# Side-chain swaps in an Fv against a DUF3037 protein

The binder, an antibody Fv, covers a helix near the C-terminus of a DUF3037 domain-containing protein from Burkholderiales, along with neighbouring strands and loops. This surface mixes charged, polar and aromatic side chains.

Target sequence: MTALPESSLRYDYAIVRVVPRVERGEFMNVGVIVLCGPANFLACSFEYNRDRLRALDPQLDMDMLDNSLNAFRSACVKGDNSNSRSLRNVFDFLVATRSAVLQVSPVHSGFSRQIDTVVESLMARFVRLP

Starting Fv: VH: EVQLQQSGPELVKPGASVKVSCKASGYDITDYYMYWVKQSHGKSLEWIGYIFLKMGRISYNQKFKGKATLTVDKSSSTAFMHLNSLTSEDSAVYYCARNNERNPNAMEYWGQGTSVTVSS VL: DIVLTQSPASLAVSLGQRATISCKASQSVSDDIFTDFNWYQQKPGQPPKLLIYAASDRASAIPARFSGSGSGTDFTLNIHPVQEEDAATYYCQQAFFPPSTFGGGTKLEIK

Computed backbone of the complex, before any changes:
Amino acid sequence: MTALPESSLRYDYAIVRVVPRVERGEFMNVGVIVLCGPANFLACSFEYNRDRLRALDPQLDMDMLDNSLNAFRSACVKGDNSNSRSLRNVFDFLVATRSAVLQVSPVHSGFSRQIDTVVESLMARFVRLP
Amino acid sequence: EVQLQQSGPELVKPGASVKVSCKASGYDITDYYMYWVKQSHGKSLEWIGYIFLKMGRISYNQKFKGKATLTVDKSSSTAFMHLNSLTSEDSAVYYCARNNERNPNAMEYWGQGTSVTVSS
Amino acid sequence: DIVLTQSPASLAVSLGQRATISCKASQSVSDDIFTDFNWYQQKPGQPPKLLIYAASDRASAIPARFSGSGSGTDFTLNIHPVQEEDAATYYCQQAFFPPSTFGGGTKLEIK
């Protein structure tokens, strides 16, 4: 089994956001989703601080948020375990997510240099507090 | 406090195998990348590979495929590197290292090193 | 594999002056978002110590006299002002393309 080409592979990603009140346009980043078709890779990760979310909206339903994120994560895992399904279709479905409290950012692209570390790199840059 | 404690020096004959251990304390070993690095005497560093249990990923430098096998025993918080079919070219100090909190591709916490000497 | 060429192989710098260490990659090791390029210090009998990650970010507890810069193929570590405890060997690392690779090292001596 030869390693992936030394040149980078293109991956797509999006940021998962909590948007407590859509009309106000305020949000907090809580996760990422990454697709790299050539590497047969689809994964997501979530992390958030409840106190920061409460400061953003004291009335935010945390149980609804947790359930929405768990459903998102479950769909991502099922897609990744699929042998013949298009990971692109699963990614496209998930990035179109519009729930009571979740939205997904526009899709962006990057180049994979080590796809195994991309999720954690994006989490560190866009989701976790410095 | 994050600490990585490696097993002691190994003096072995050609053709033998060794298993280097790296006990992690101060954090959950499954949540971070564990890298392994080789340093031959008086020379630079060579990246061997890593294991990352959170996503079930193991990656090897092609140079070390078949030579090194990386595992983690979660219950003892210990990472292992098994080196087989040793030759004098395998004589080196071997390090384990955990990634930086803000960058998974940078090695911040290092074990003290394990000297492996292969002599006939 | 990406070859990293460090220069100089050794240098001697007076206490309080500037040490400049260069590392050149055989191809670009950065993109629009990430530059996975690191610097390490190693003293005899010790493991490497992370100084700089992502080309220019200082690791925890690293003094401000250590600074990194560069992108693409050309990277620099500066130490200013140099202190006695900075005598060591310094290694660059690219972690952008697998396998990750290291430079050959630069030995810094204090005159």

All structures and rankings are computed, not measured, so a change in binding means a change in how a prediction rates the interface. Binder residues are marked HC (heavy chain) or LC (light chain), and unmarked residues belong to the target. Numbering is sequential along each chain. Each mutant is made from and compared with the current lead, initially the starting Fv.

## HC S59→N

HC S59→N ranks level with the starting Fv and is not kept. The CDR-H2 serine only grazes Q114 and D116, and asparagine just brushes D116. New contacts elsewhere, including a hydrogen bond from HC R102 to the P130 backbone, bring no net gain.

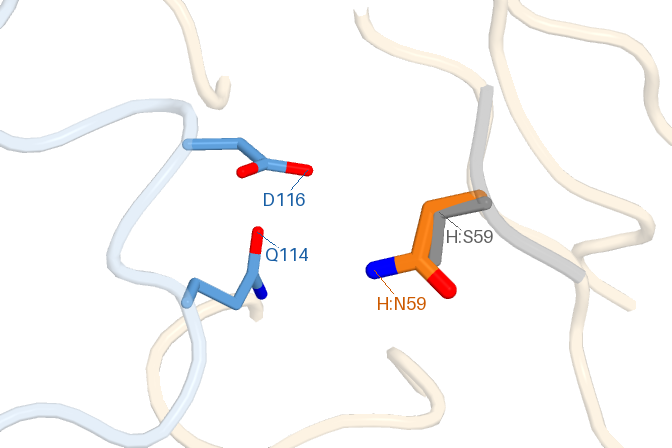
HC S59→N near Q114 and D116, with the old side chain gray, the new one orange and target residues blue. Each close-up shows one of several predicted models, with close polar atoms joined by dashes; the discussion ignores those that don't recur across predictions.

## LC F97→T

LC F97→T leaves the ranking unchanged, and the lead stays. In CDR-L3, phenylalanine rests against S7 and S8, whereas threonine meets R113 and the LC F96 backbone gains a hydrogen bond to Q114. The losses and gains may cancel.

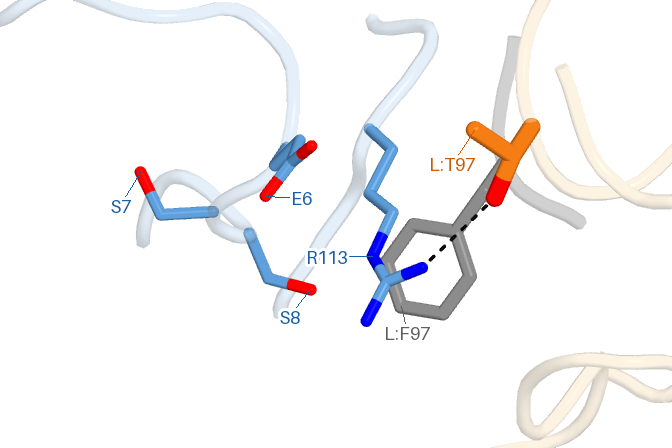
LC F97→T with target E6, S7, S8 and R113.

## HC P104→S and LC Q27→N

Together, HC P104→S and LC Q27→N rank far lower. The CDR-H3 proline sits against T117, E120 and S121 on the helix, while LC Q27 has no consistent target contact. The mutant cannot be placed reliably. Losing proline's nonpolar, rigid ring is a plausible cause, but neither swap is tested alone.

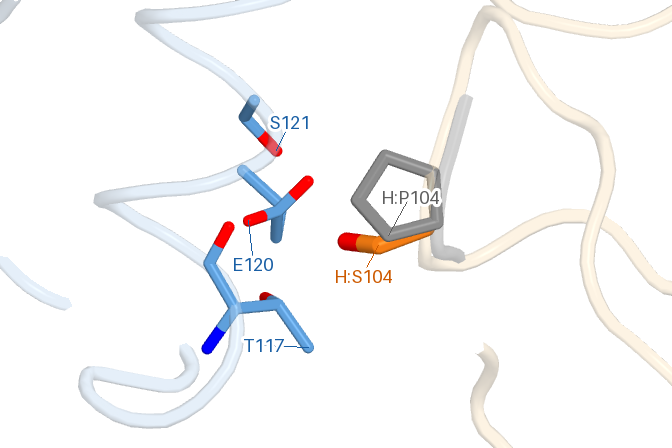
HC P104→S overlaid on the lead's pose, beside target T117, E120 and S121.

## LC F34→L

The LC F34→L mutant ranks alongside the current lead and is set aside. The CDR-L1 ring touches R113, S121 and L122, of which leucine retains only S121. A new hydrogen bond from LC D31 to the F111 backbone, and contact between LC F97 and R113, may compensate.

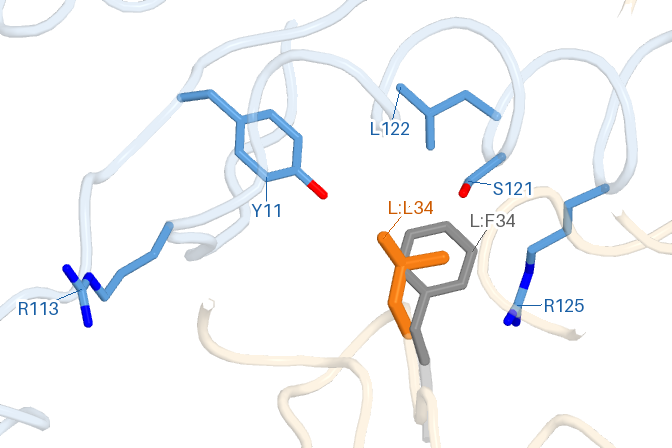
LC F34→L among target Y11, R113, S121, L122 and R125.

## HC Y33→F and LC P98→S

With HC Y33→F and LC P98→S, the mutant ranks higher and becomes the current lead. The CDR-H1 tyrosine touches T117 and hydrogen-bonds to the D116 backbone. Phenylalanine gives up that bond but lies more broadly across D116, T117 and E120. In CDR-L3, a proline that only skims R113 and Q114 becomes a serine that hydrogen-bonds to Q114. Either the wider ring contact or the new polar bond could help, and the credit cannot be divided.

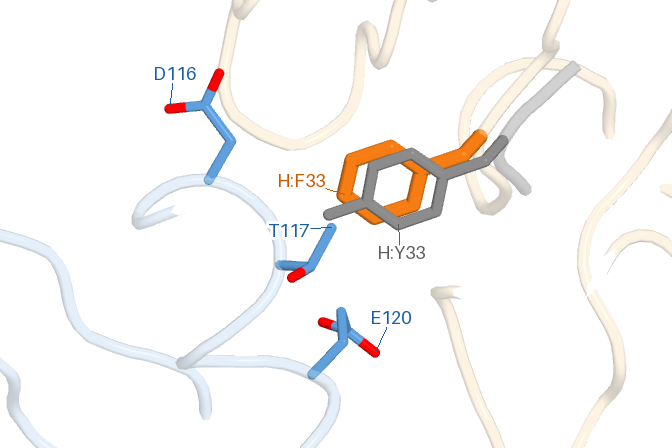
HC Y33→F against target D116, T117 and E120.

## LC I33→L and LC F96→Y

Pairing LC I33→L with LC F96→Y makes no real difference to the rank, so neither is carried forward. In CDR-L1, leucine preserves isoleucine's contacts with Y13 and R125, including the backbone hydrogen bond to R125, and also reaches F126. In CDR-L3, phenylalanine's packing against R113 gives way to tyrosine's glancing contact with F111, R113 and Q114. One change could be masking the other.

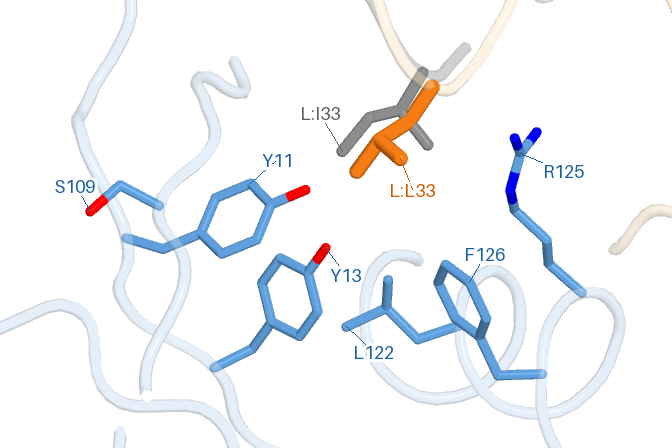
LC I33→L with target residues including Y13, R125 and F126.

## HC R57→G

HC R57→G ranks lower than the current lead. This CDR-H2 arginine lies against F41 and D116 and forms a salt bridge with the latter. Glycine scarcely reaches D116, and HC P104 also loses touch with T117. Charge and bulk disappear together here, so either loss could explain the drop.

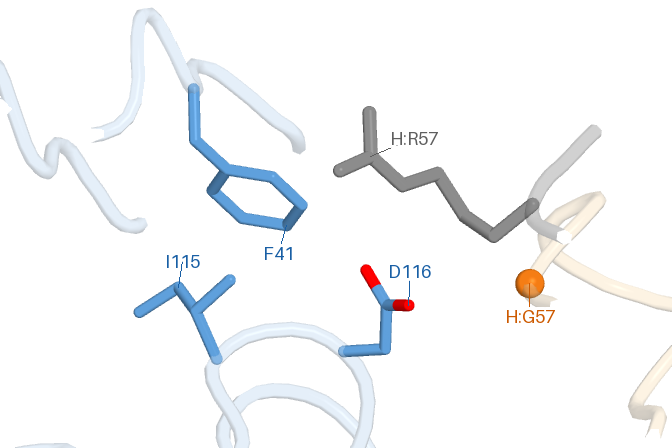
HC R57→G beside target F41, I115 and D116.

## HC P104→V

The rank holds steady with HC P104→V, and the lead keeps its proline. Valine still covers E120 and S121 but not T117, which HC Y50 picks up, while LC S98 settles against Q114. A compact nonpolar side chain seems an adequate substitute on this part of the helix.

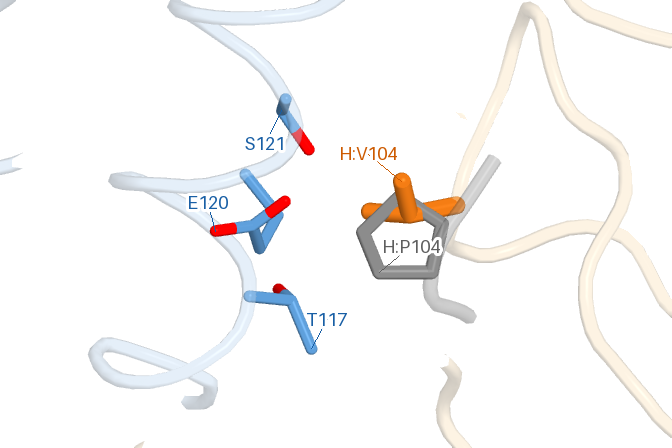
HC P104→V facing target T117, E120 and S121.

## HC R102→D and LC F34→Y

The mutant carrying HC R102→D and LC F34→Y ranks much lower. In the lead, the CDR-H3 arginine leans on P130, and LC F34 covers S121 and L122. One swap reverses a charge and the other adds a hydroxyl near a leucine. Both could be costly, but with no dependable model of the complex the cause stays open.

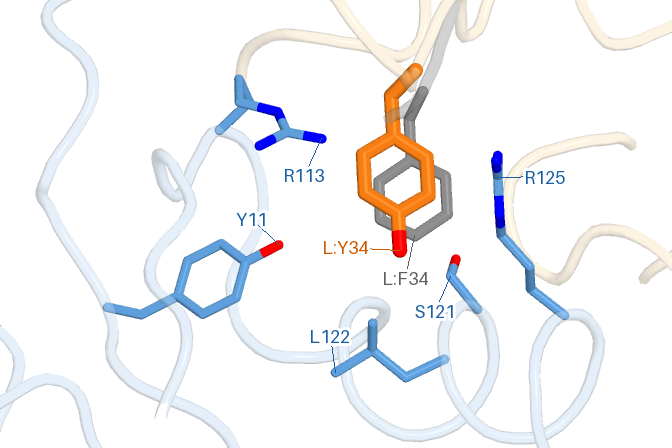
LC F34→Y overlaid on the lead's pose, with target Y11, R113, S121, L122 and R125.

## HC Y35→L and LC F96→Y

Combining HC Y35→L with LC F96→Y sends the rank far lower. Beforehand, HC Y35 in CDR-H1 only grazes T117 and LC F96 lies against R113; afterwards, the binding geometry is uncertain. Since LC F96→Y is tolerated in its earlier pairing, suspicion falls on HC Y35→L, though it is not isolated. Its faint target contact does not explain so large a fall.

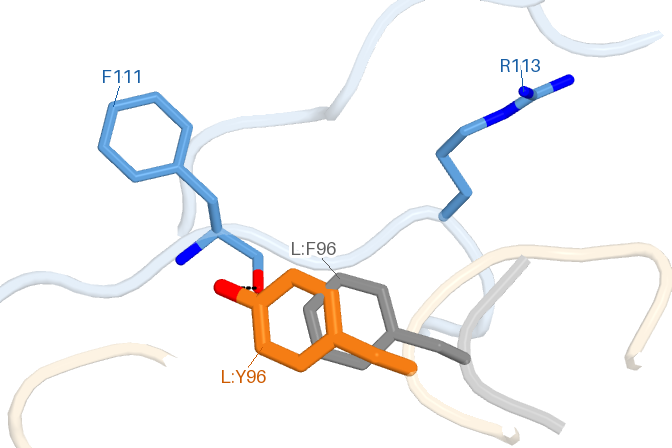
LC F96→Y near target F111 and R113.

## HC F52→N

A lower rank follows HC F52→N. The CDR-H2 ring rests on E120, whereas asparagine merely brushes D116. HC F33 also loses D116, and HC M55 loses V119. New CDR-L3 contacts with P5 and S7 apparently cannot make up for the reduced coverage of the helix.

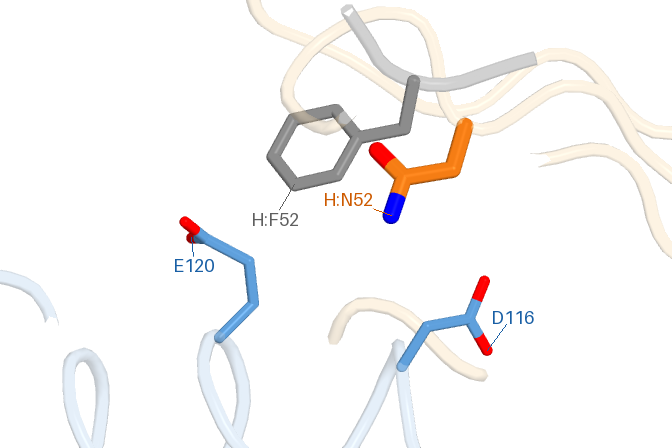
HC F52→N with target D116 and E120.

## HC R102→Q and HC P104→Y

HC R102→Q plus HC P104→Y ranks far lower than the current lead. The original residues meet P130 and the helix at T117, E120 and S121, respectively, and the mutant has no trustworthy placement. Tyrosine may be too bulky where proline and valine fit, although losing the arginine could also matter.

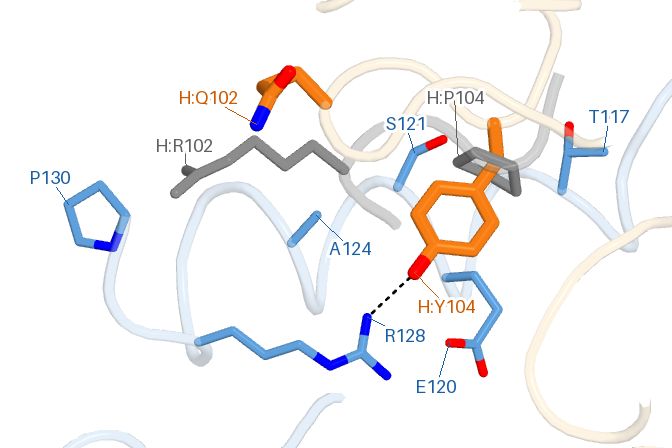
HC P104→Y and HC R102→Q with target T117, E120, S121, A124, R128 and P130.

## HC F52→L

The HC F52→L mutant ranks lower. Leucine loses the E120 contact and finds no lasting replacement, although LC S98 gains packing with Q114. As both asparagine and leucine fall short, hydrophobicity alone seems insufficient. The ring's reach and flat face probably suit the methylene groups of E120.

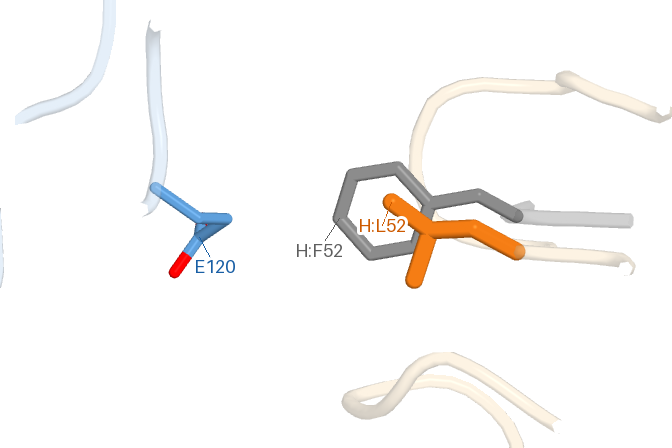
HC F52→L next to target E120.

## LC F96→D

On its own, LC F96→D ranks far lower. Phenylalanine lies against R113, and although aspartate could in principle pair with that arginine, the prediction finds no convincing arrangement. The site appears to value a large ring over a complementary charge, perhaps because a short carboxylate leaves a gap and is costly to bury.

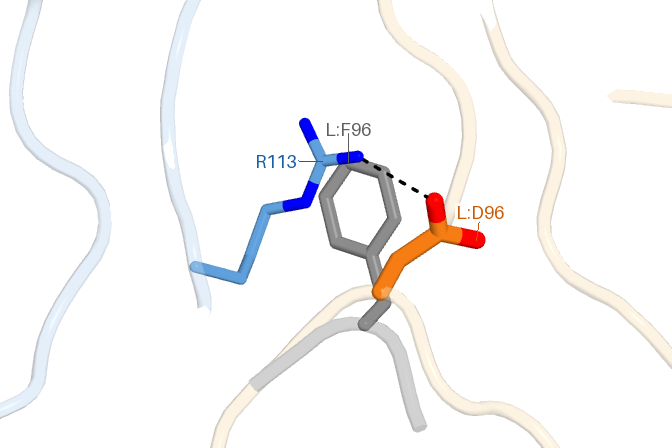
LC F96→D next to target R113.

## HC R102→T and LC F96→Q

With HC R102→T and LC F96→Q, the rank is much lower. The swaps replace side chains that meet P130 and R113, and the resulting complex is too uncertain to assign new contacts. The result fits a need for a ring at LC 96, but the HC swap may contribute.

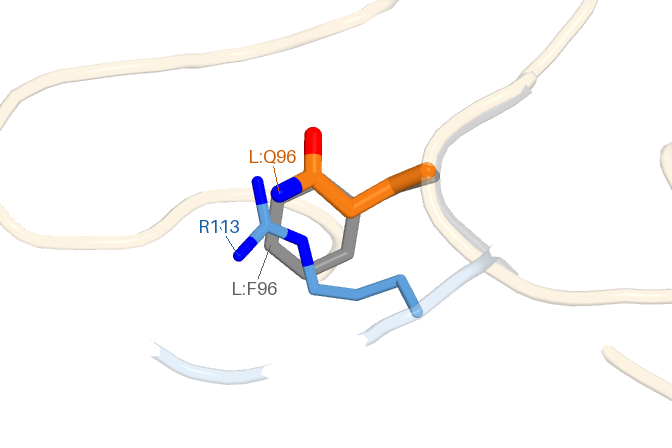
LC F96→Q overlaid on the lead's pose, beside target R113.

## HC R57→F

HC R57→F ranks higher and takes over as the current lead. Phenylalanine maintains contact with F41 and D116 without the salt bridge, while HC M55 lets go of F41. Set beside the glycine result, this suggests that filling the space matters more than pairing the charge, with F41 offering the ring an aromatic partner.

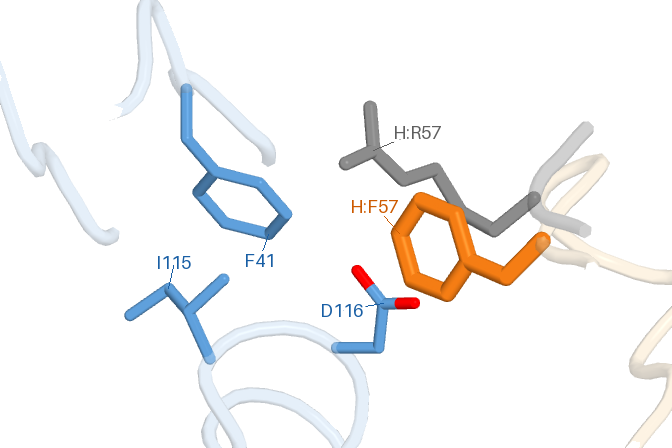
HC R57→F beside target F41, I115 and D116.

## The Fv with HC Y33→F, HC R57→F and LC P98→S

The best design overall carries these three swaps and ranks far higher than the starting Fv. Its interface is predicted with moderate confidence.

Final Fv: VH: EVQLQQSGPELVKPGASVKVSCKASGYDITDYFMYWVKQSHGKSLEWIGYIFLKMGFISYNQKFKGKATLTVDKSSSTAFMHLNSLTSEDSAVYYCARNNERNPNAMEYWGQGTSVTVSS VL: DIVLTQSPASLAVSLGQRATISCKASQSVSDDIFTDFNWYQQKPGQPPKLLIYAASDRASAIPARFSGSGSGTDFTLNIHPVQEEDAATYYCQQAFFSPSTFGGGTKLEIK

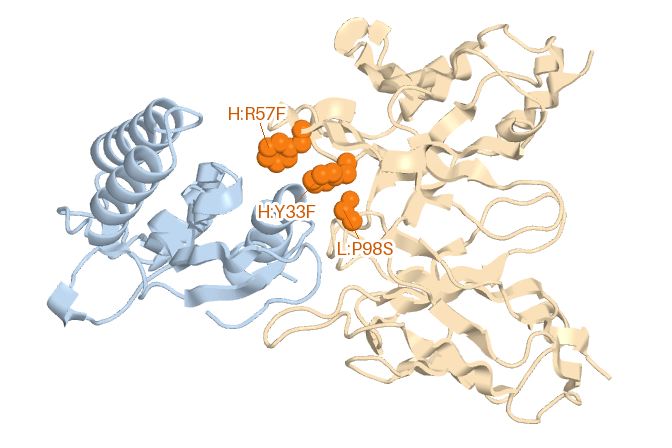
The whole final complex, with the target pale blue, the binder pale orange and side chains that differ from the start as orange spheres.

## What this target wants from a binder

The predictions favor rings and compact nonpolar side chains over the helix, even beside its acidic residues. HC F33 spans D116, T117 and E120, HC F52 covers E120, and HC F57 links D116 with F41. Proline or valine suits HC 104. Polar contacts surround these: HC Y50 with D116, HC K54 with E120 and HC N105 with T117, none tested by a swap.

On the LC, the predictions favor an aromatic residue at LC 96, which lies against F111 in the final model. Hydrophobic side chains at LC 33 and LC 34 cover Y13, S121, L122 and R125. LC S98 meets Q114, though its benefit is seen only together with HC F33. HC 59 and LC 97 each tolerate the polar swap tried.

For predicted binding, avoid glycine at HC 57, smaller nonaromatic residues at HC 52 and aspartate at LC 96. Be wary also of replacing HC R102 or HC Y35, of serine or tyrosine at HC 104, and of tyrosine at LC 34, although the evidence against these comes only from paired swaps.